Designing a minibinder against a creatininase family protein

The target is a creatininase family protein from Bacillota.

Target sequence: MRTYYLEEMTWPEIEKALAEGYKTVVIFSGAVEQHGPHLPEATDAIRAHAEAGDFAKRLGKALAAPVIRPGVSDPHMPFPGSITLRAETYMMIIEDYIDSYLKHGFDTFVLASTHGGNMPAMEEAAVRCREKHPEAAIVTGCSMADVMQMLAEAEKNEGLPKGVCGGHSCEFETSMMLAVSDLVQMDKAEAGFMGGLTEEVSDKMNTEGLRAVSANGIMGDPTGATRERGMRFFETMQQLQLKIIKEKLERERKYLW

Starting binder sequence: MTLEEQLEEAKKKAAEYKKQLAVLREELAKTGSTSTDPEGKAVNKLWAINDRRAESLEAKIAQ

Folding the sequences together gives this model.
Amino acid sequence: MRTYYLEEMTWPEIEKALAEGYKTVVIFSGAVEQHGPHLPEATDAIRAHAEAGDFAKRLGKALAAPVIRPGVSDPHMPFPGSITLRAETYMMIIEDYIDSYLKHGFDTFVLASTHGGNMPAMEEAAVRCREKHPEAAIVTGCSMADVMQMLAEAEKNEGLPKGVCGGHSCEFETSMMLAVSDLVQMDKAEAGFMGGLTEEVSDKMNTEGLRAVSANGIMGDPTGATRERGMRFFETMQQLQLKIIKEKLERERKYLW
Amino acid sequence: MTLEEQLEEAKKKAAEYKKQLAVLREELAKTGSTSTDPEGKAVNKLWAINDRRAESLEAKIAQ
């Protein structure tokens, strides 16, 4: 394969890939939202792009759709630069992607998000699409619970202080961005809110905005981030995603003709 | 209809369409025809609808 990204292929290349059994499309979502003073607004979108192409390669017979770059980001609106989609708009984009690719002969769809705020809407979109296309295989990747458990294990496995992988613009995300982009400004990195993403903190973030929880927008402490750790985090994320998605596909592919 | 009666009907329909699919797939294999057969696709969709409905009803009853 010259590329795993559908947007980089010509239509004859896509026609050939379909004939060779490339019937799976991976649809990753990001966000355009504040990520503290050291990471670009497109952090989730940049991660989603890098992760989607690599994931398609690992999954096999799969191609990556263009990333859905903006997401559902209401808690970040107190910071300038953030875009938020209504959950319905986000779901309609997913539905139109799936409807379009089904017409071309793709029959299997993997939905994943690098941004936790998308995940409830992403799950609902999957339900709607399965109802509309009962003969398609449609699955979702990691839940927020899966990601939070992985972050806790990553802190432990890397010997990091508790809370540095705090879930937003943190050690995990900053290290990954160092591995996949030149846009990180490490000299601007600073510690943020270290109290963790408890139900109480999540409620406050969703009712009062993230700025009420963390003045600089960071949940965690990115100051120790490294490219090398980012490469390990990338691998860990992809292996977890692959395990979850393969298990779900085992059940959903029975409906394919 | 009760949930249990709805489940039994969904299972019955799913099983019937599954039998039809097995016959259609066997016949298509003999002729070298494949996934483009309109009848096979239509029956497969009906199977999927009823099998997914049965799974949903089983989960609801188990609550």

All structures and binding effects described here are computed by a model rather than measured.

Round 1 makes the change E39K in the binder's second helix, and predicted binding is essentially unchanged. Neither the glutamate nor the lysine holds a steady contact with the target, which may be why reversing the charge matters so little. The starting design is retained.

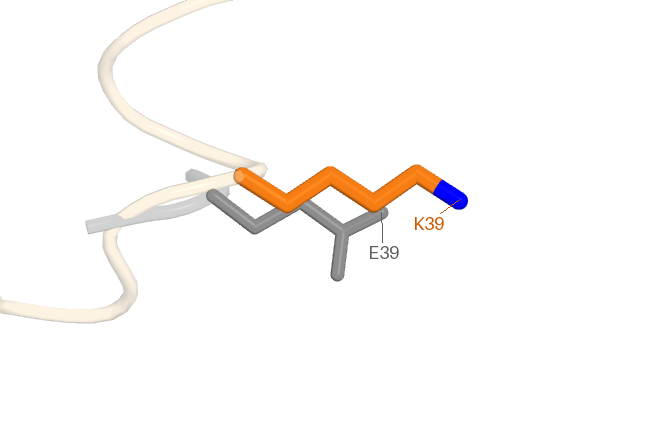
E39K, with no target residue near enough to draw; in the close-ups the old side chain is gray, the new one orange and target residues blue. In every panel, a dashed line is a polar contact in that particular model; only those that persist from model to model count as bonds in the text.

Round 2 tries L21N in the first helix, which is computed to be unfavorable. The leucine lies against the target's C-terminal W257, whereas the asparagine only grazes it. A polar amide is probably a poorer partner for the indole ring than a hydrophobic side chain. Binder E55 also loses its hydrogen bond to target Y255, and the change is dropped.

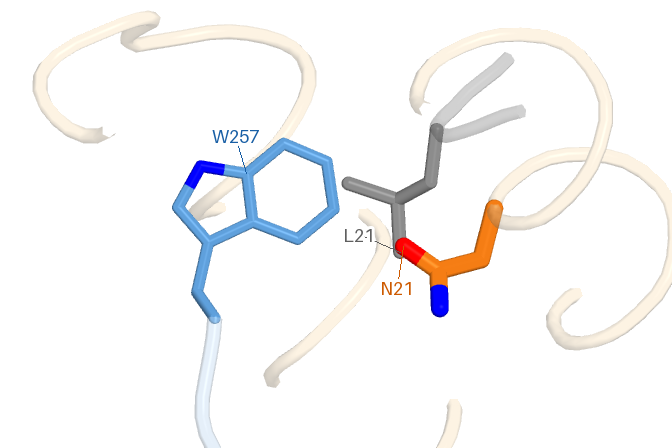
L21N beside target W257.

In round 3, N44I in the second helix gives what is expected to be a much weaker binder. The asparagine hydrogen-bonds to the backbone of target Y255 and rests against target W257. Isoleucine cannot make that bond, a plausible cause of the decline, but the model cannot place this variant with confidence, so its contacts are unknown. N44 stays.

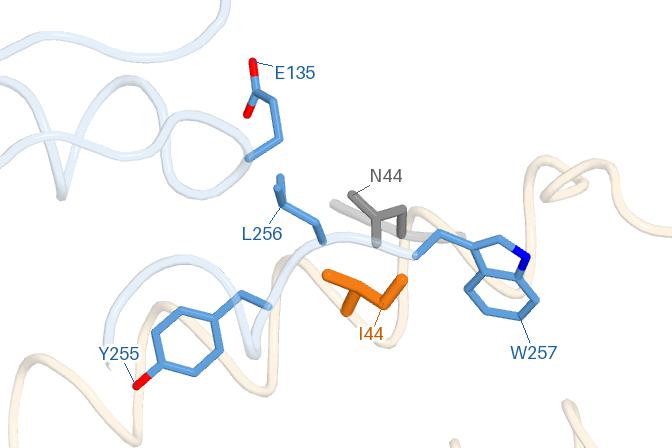
N44I with target E135, Y255, L256 and W257.

Round 4 introduces R52K in the second helix, and predicted binding is weaker. The arginine hydrogen-bonds to the backbone of target P134 and A136 and forms a salt bridge with target E252, despite lying near the positive target R130. Lysine keeps the P134 bond and the packing against P134 and Y255, but engages neither A136 nor E252. Positive charge alone is apparently not enough, and arginine is kept.

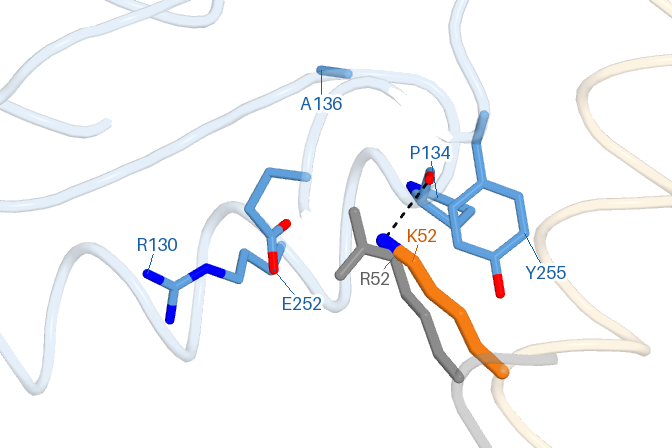
R52K among target R130, P134, A136, E252 and Y255.

Round 5 places P38E in the second helix, a change computed to be favorable. Neither residue has a lasting contact with the target, but the neighboring binder D37 gains a hydrogen bond to target W257. Meanwhile, binder R52 stops packing against target P134, and binder E55 loses its bond to target Y255. Removing the rigid proline may let the nearby backbone settle differently, so any benefit is probably indirect. The P38E variant becomes the best design so far and the basis for further changes.

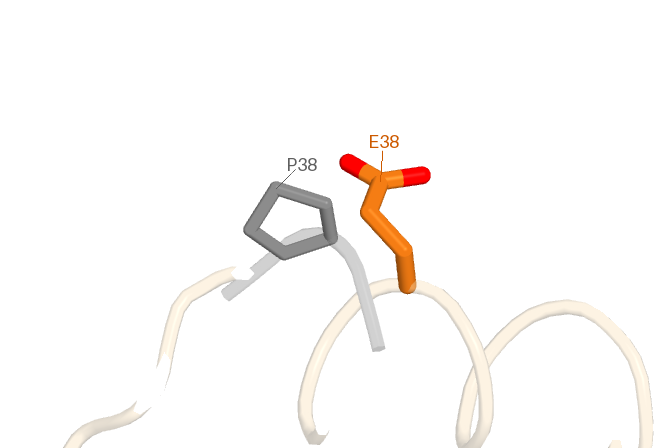
P38E, with no target residue close enough to be shown.

With R52Y in round 6, predicted binding is much weaker than for the best design so far. The tyrosine packs against target Y255 and hydrogen-bonds to it through the backbone, but arginine's contacts with target R130, P134, A136 and E252 are gone. Binder K45 also leaves target P134, while binder A48 picks up target E135. The bulky ring seems unable to reach the polar partners that arginine uses, and the change is discarded.

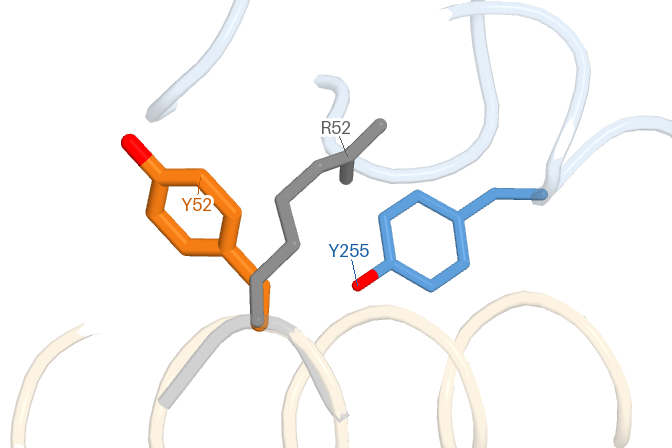
R52Y and target Y255, with the old binder laid onto the new pose.

Round 7 tests K41V in the second helix and is computed to be roughly neutral. Valine lies against target W257 as the lysine does, suggesting that a modest aliphatic surface suffices and the charge is dispensable. Binder R52 regains its packing on target P134, and binder E55 its bond to target Y255, without a clear predicted benefit. The best design so far keeps K41.

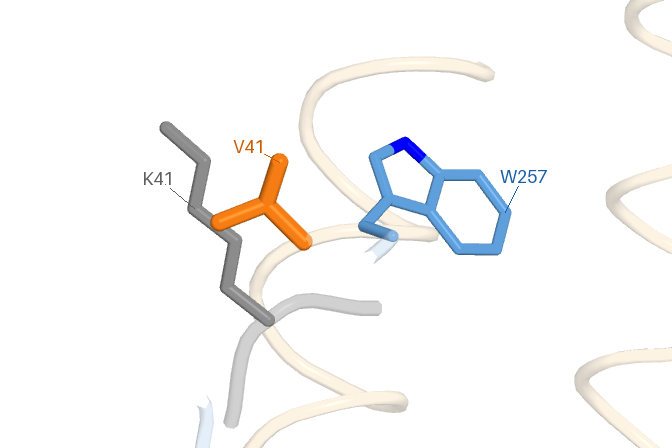
K41V next to target W257.

D51M, in round 8, is computed to be strongly unfavorable. This second-helix aspartate forms a salt bridge with target K254 and a hydrogen bond with target Y255, and methionine preserves only the packing against Y255. Binder A48 also loses target P134, and binder R52 loses its bonds to the backbone of target P134 and A136, although binder E55 bonds to Y255 again. The carboxylate likely helps position this stretch of helix, and D51 is retained.

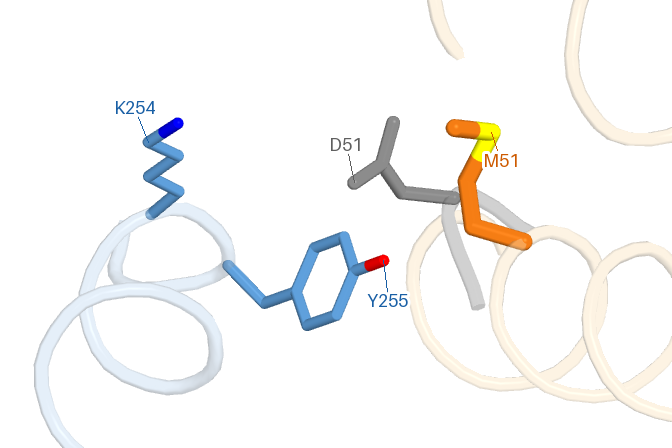
D51M with target K254 and Y255.

Round 9 makes N44L, and the result is expected to be a far weaker binder. Leucine touches target E135, Y255 and W257, but has no polar group to bond with the Y255 backbone. Together with N44I, this suggests that hydrophobic contact cannot replace the asparagine's hydrogen bond. The change is set aside.

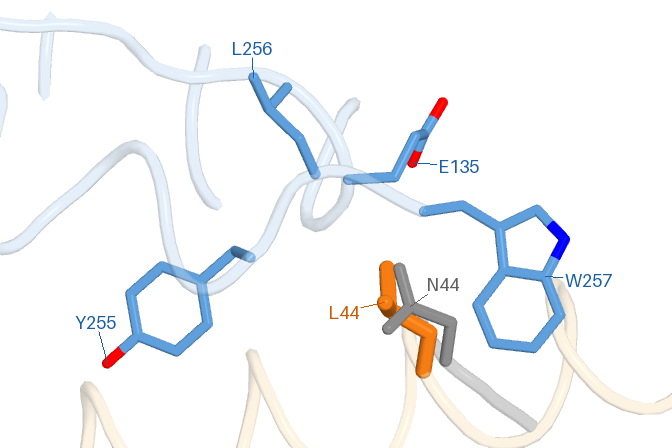
N44L among target E135, Y255, L256 and W257.

For A48V in round 10, predicted binding is markedly weaker. Both side chains sit in the second helix against target P134 and Y255. With valine, binder R52 loses its bond to the P134 backbone, while binder R25 gains one to the backbone of target L256. The space probably suits a methyl group, with the branched valine disturbing the close fit around it. Alanine stays.

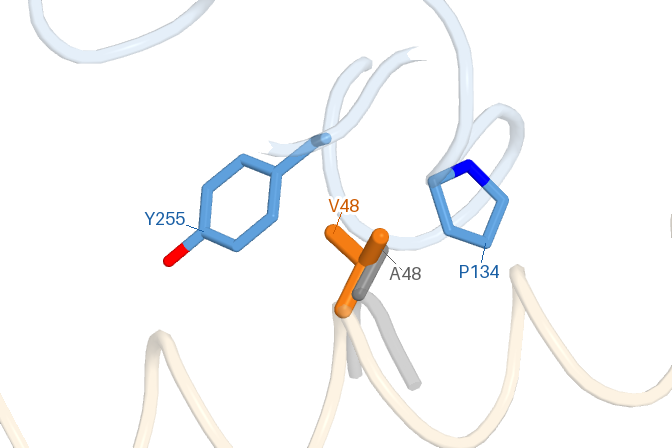
A48V against target P134 and Y255.

Round 11 reverses a charge with R52E, which is computed to be highly unfavorable. The model finds no reliable binding arrangement, so there are no new contacts to interpret. A glutamate might complement target R130, but it could be repelled by target E252 and cannot donate hydrogen bonds to the loop backbone. It is not adopted.

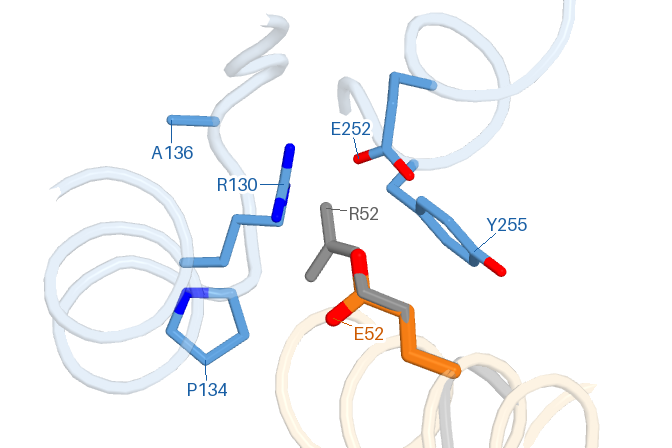
R52E laid onto the earlier design's pose, with target R130, P134, A136, E252 and Y255.

Round 12 tries R52I, and predicted binding is again much weaker. This variant's placement on the target is also uncertain. A short, branched hydrocarbon offers nothing to target E252 or to the backbone of target P134 and A136, which may account for the result. R52 remains.

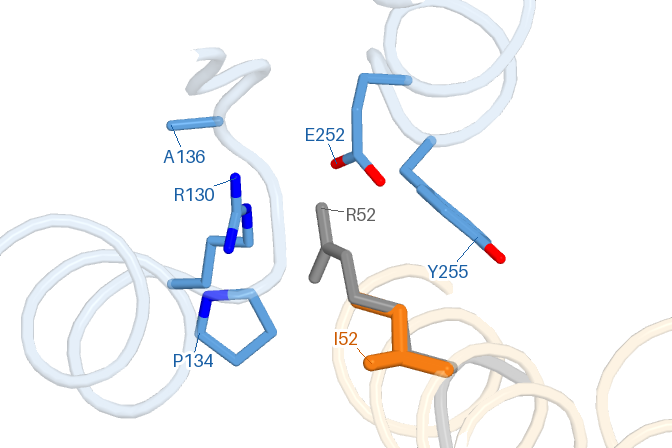
R52I overlaid on the earlier design's pose, near target R130, P134, A136, E252 and Y255.

In round 13, K41W yields what is expected to be a substantially weaker binder. The tryptophan still contacts target W257, but binder A48 loses target P134 and binder R52 loses its bond to the backbone of target A136. Since valine is tolerated here, the likely problem is bulk, with the large ring shifting the helix against the target. The lysine is kept.

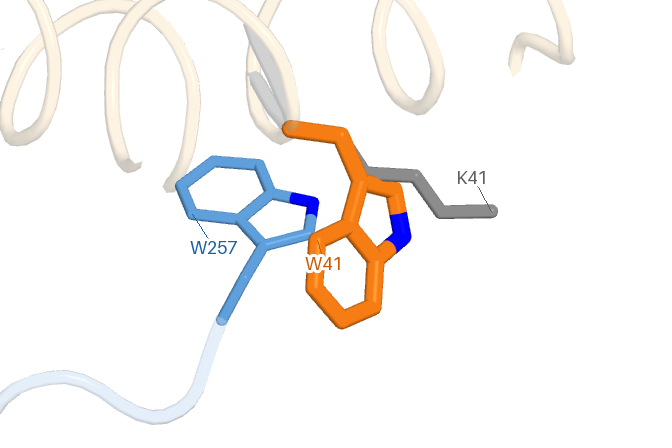
K41W and target W257, with the old binder superimposed on the new pose.

Round 14 introduces L21D, computed to be very unfavorable. The aspartate still touches target W257, but other contacts rearrange. Binder R25 bonds to the backbone of target L256, binder R53 pairs with target E131, and binder S56 meets target V127. Binder A48 loses target P134, binder E55 loses its salt bridge to target K254, and binder R52 moves away from the charge of target R130. As with L21N, a polar group seems ill suited to the indole, and the new contacts do not compensate. L21 is retained.

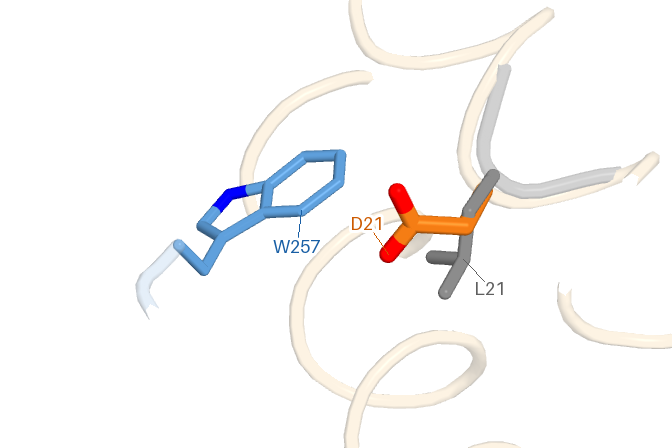
L21D and target W257, with the old binder laid onto the new pose.

R52H in round 15 leaves predicted binding about the same. Histidine packs against target R130 and Y255 and hydrogen-bonds to target E252, though it lacks arginine's bonds to the loop backbone. Elsewhere, binder A48 loses target P134, binder R25 and D37 gain backbone-mediated bonds to target L256 and W257 respectively, and binder R53 pairs with target E131. These gains may offset the losses. Of the replacements tried here, only histidine is seen to reach E252, suggesting that this contact matters more than a formal positive charge. The best design so far keeps R52.

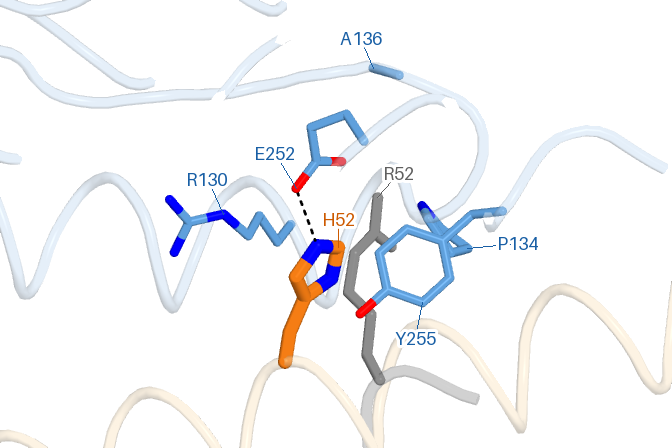
R52H among target R130, P134, A136, E252 and Y255.

Round 16 makes K30R in the first helix, and predicted binding is stronger. Neither side chain contacts the target steadily. Binder R52 packs against target P134 again and binder E55 recovers its bond to target Y255, but the same contacts return with the neutral K41V, so they do not fully explain the gain. K30R is carried forward with P38E as the best design so far.

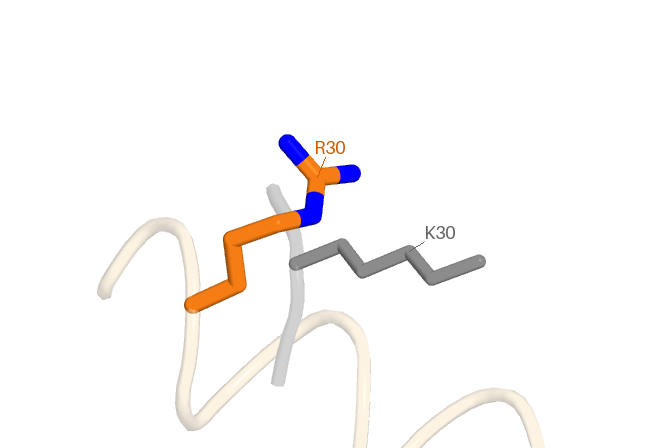
K30R, with no target residue near enough to appear.

Round 17 tests K45Y in the second helix, which is computed to be strongly unfavorable. The lysine lies along target P134 and E135, whereas tyrosine touches only P134. A flexible, positive side chain probably suits this acidic part of the loop better than a rigid ring does. The change is dropped.

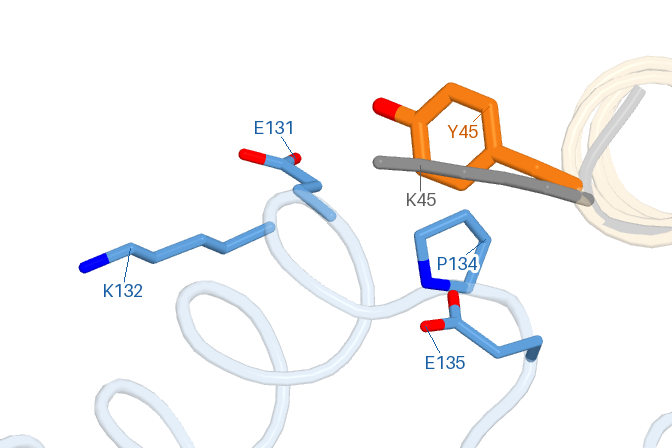
K45Y with target E131, K132, P134 and E135.

The best design overall is P38E/K30R, expected to be a much stronger binder than the starting design, with a confidently modelled interface. Neither changed residue contacts the target steadily.

Final binder sequence: MTLEEQLEEAKKKAAEYKKQLAVLREELARTGSTSTDEEGKAVNKLWAINDRRAESLEAKIAQ

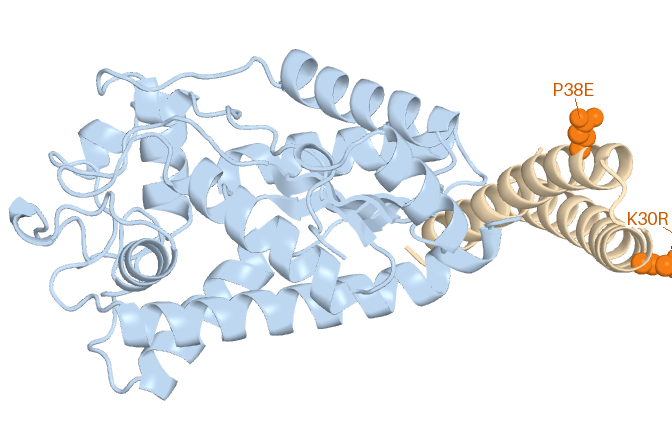
The final complex, with the target pale blue, the binder pale orange and the side chains that differ from the start as orange spheres.

The predictions favor a binder that surrounds the target's C-terminal W257. Binder L21, R25, L28, K41 and N44 pack against it, and binder D37 adds a hydrogen bond. Position 21 does better with hydrophobic leucine than with asparagine or aspartate, and position 41 accepts lysine or valine but not a bulky tryptophan. At position 44, asparagine's bond to the target Y255 backbone is preferred over hydrophobic packing.

Around target K254 and Y255, the predictions favor a carboxylate at binder position 51, accompanied by binder E55 and W47, whose roles are untested by substitution. Beside the target's P134–A136 loop, they favor a small alanine at binder position 48 and a flexible lysine at 45, with binder I49 also touching P134. Binder position 52 is best filled by a hydrogen-bond donor that reaches target E252, either arginine or histidine, while lysine fares worse and tyrosine, glutamate and isoleucine far worse.

The changes to avoid are those that remove these polar anchors, crowd the close contacts or replace L21 with a polar residue. The predicted gains come from E38 and R30, just outside the direct contacts, with the contacting side chains left intact.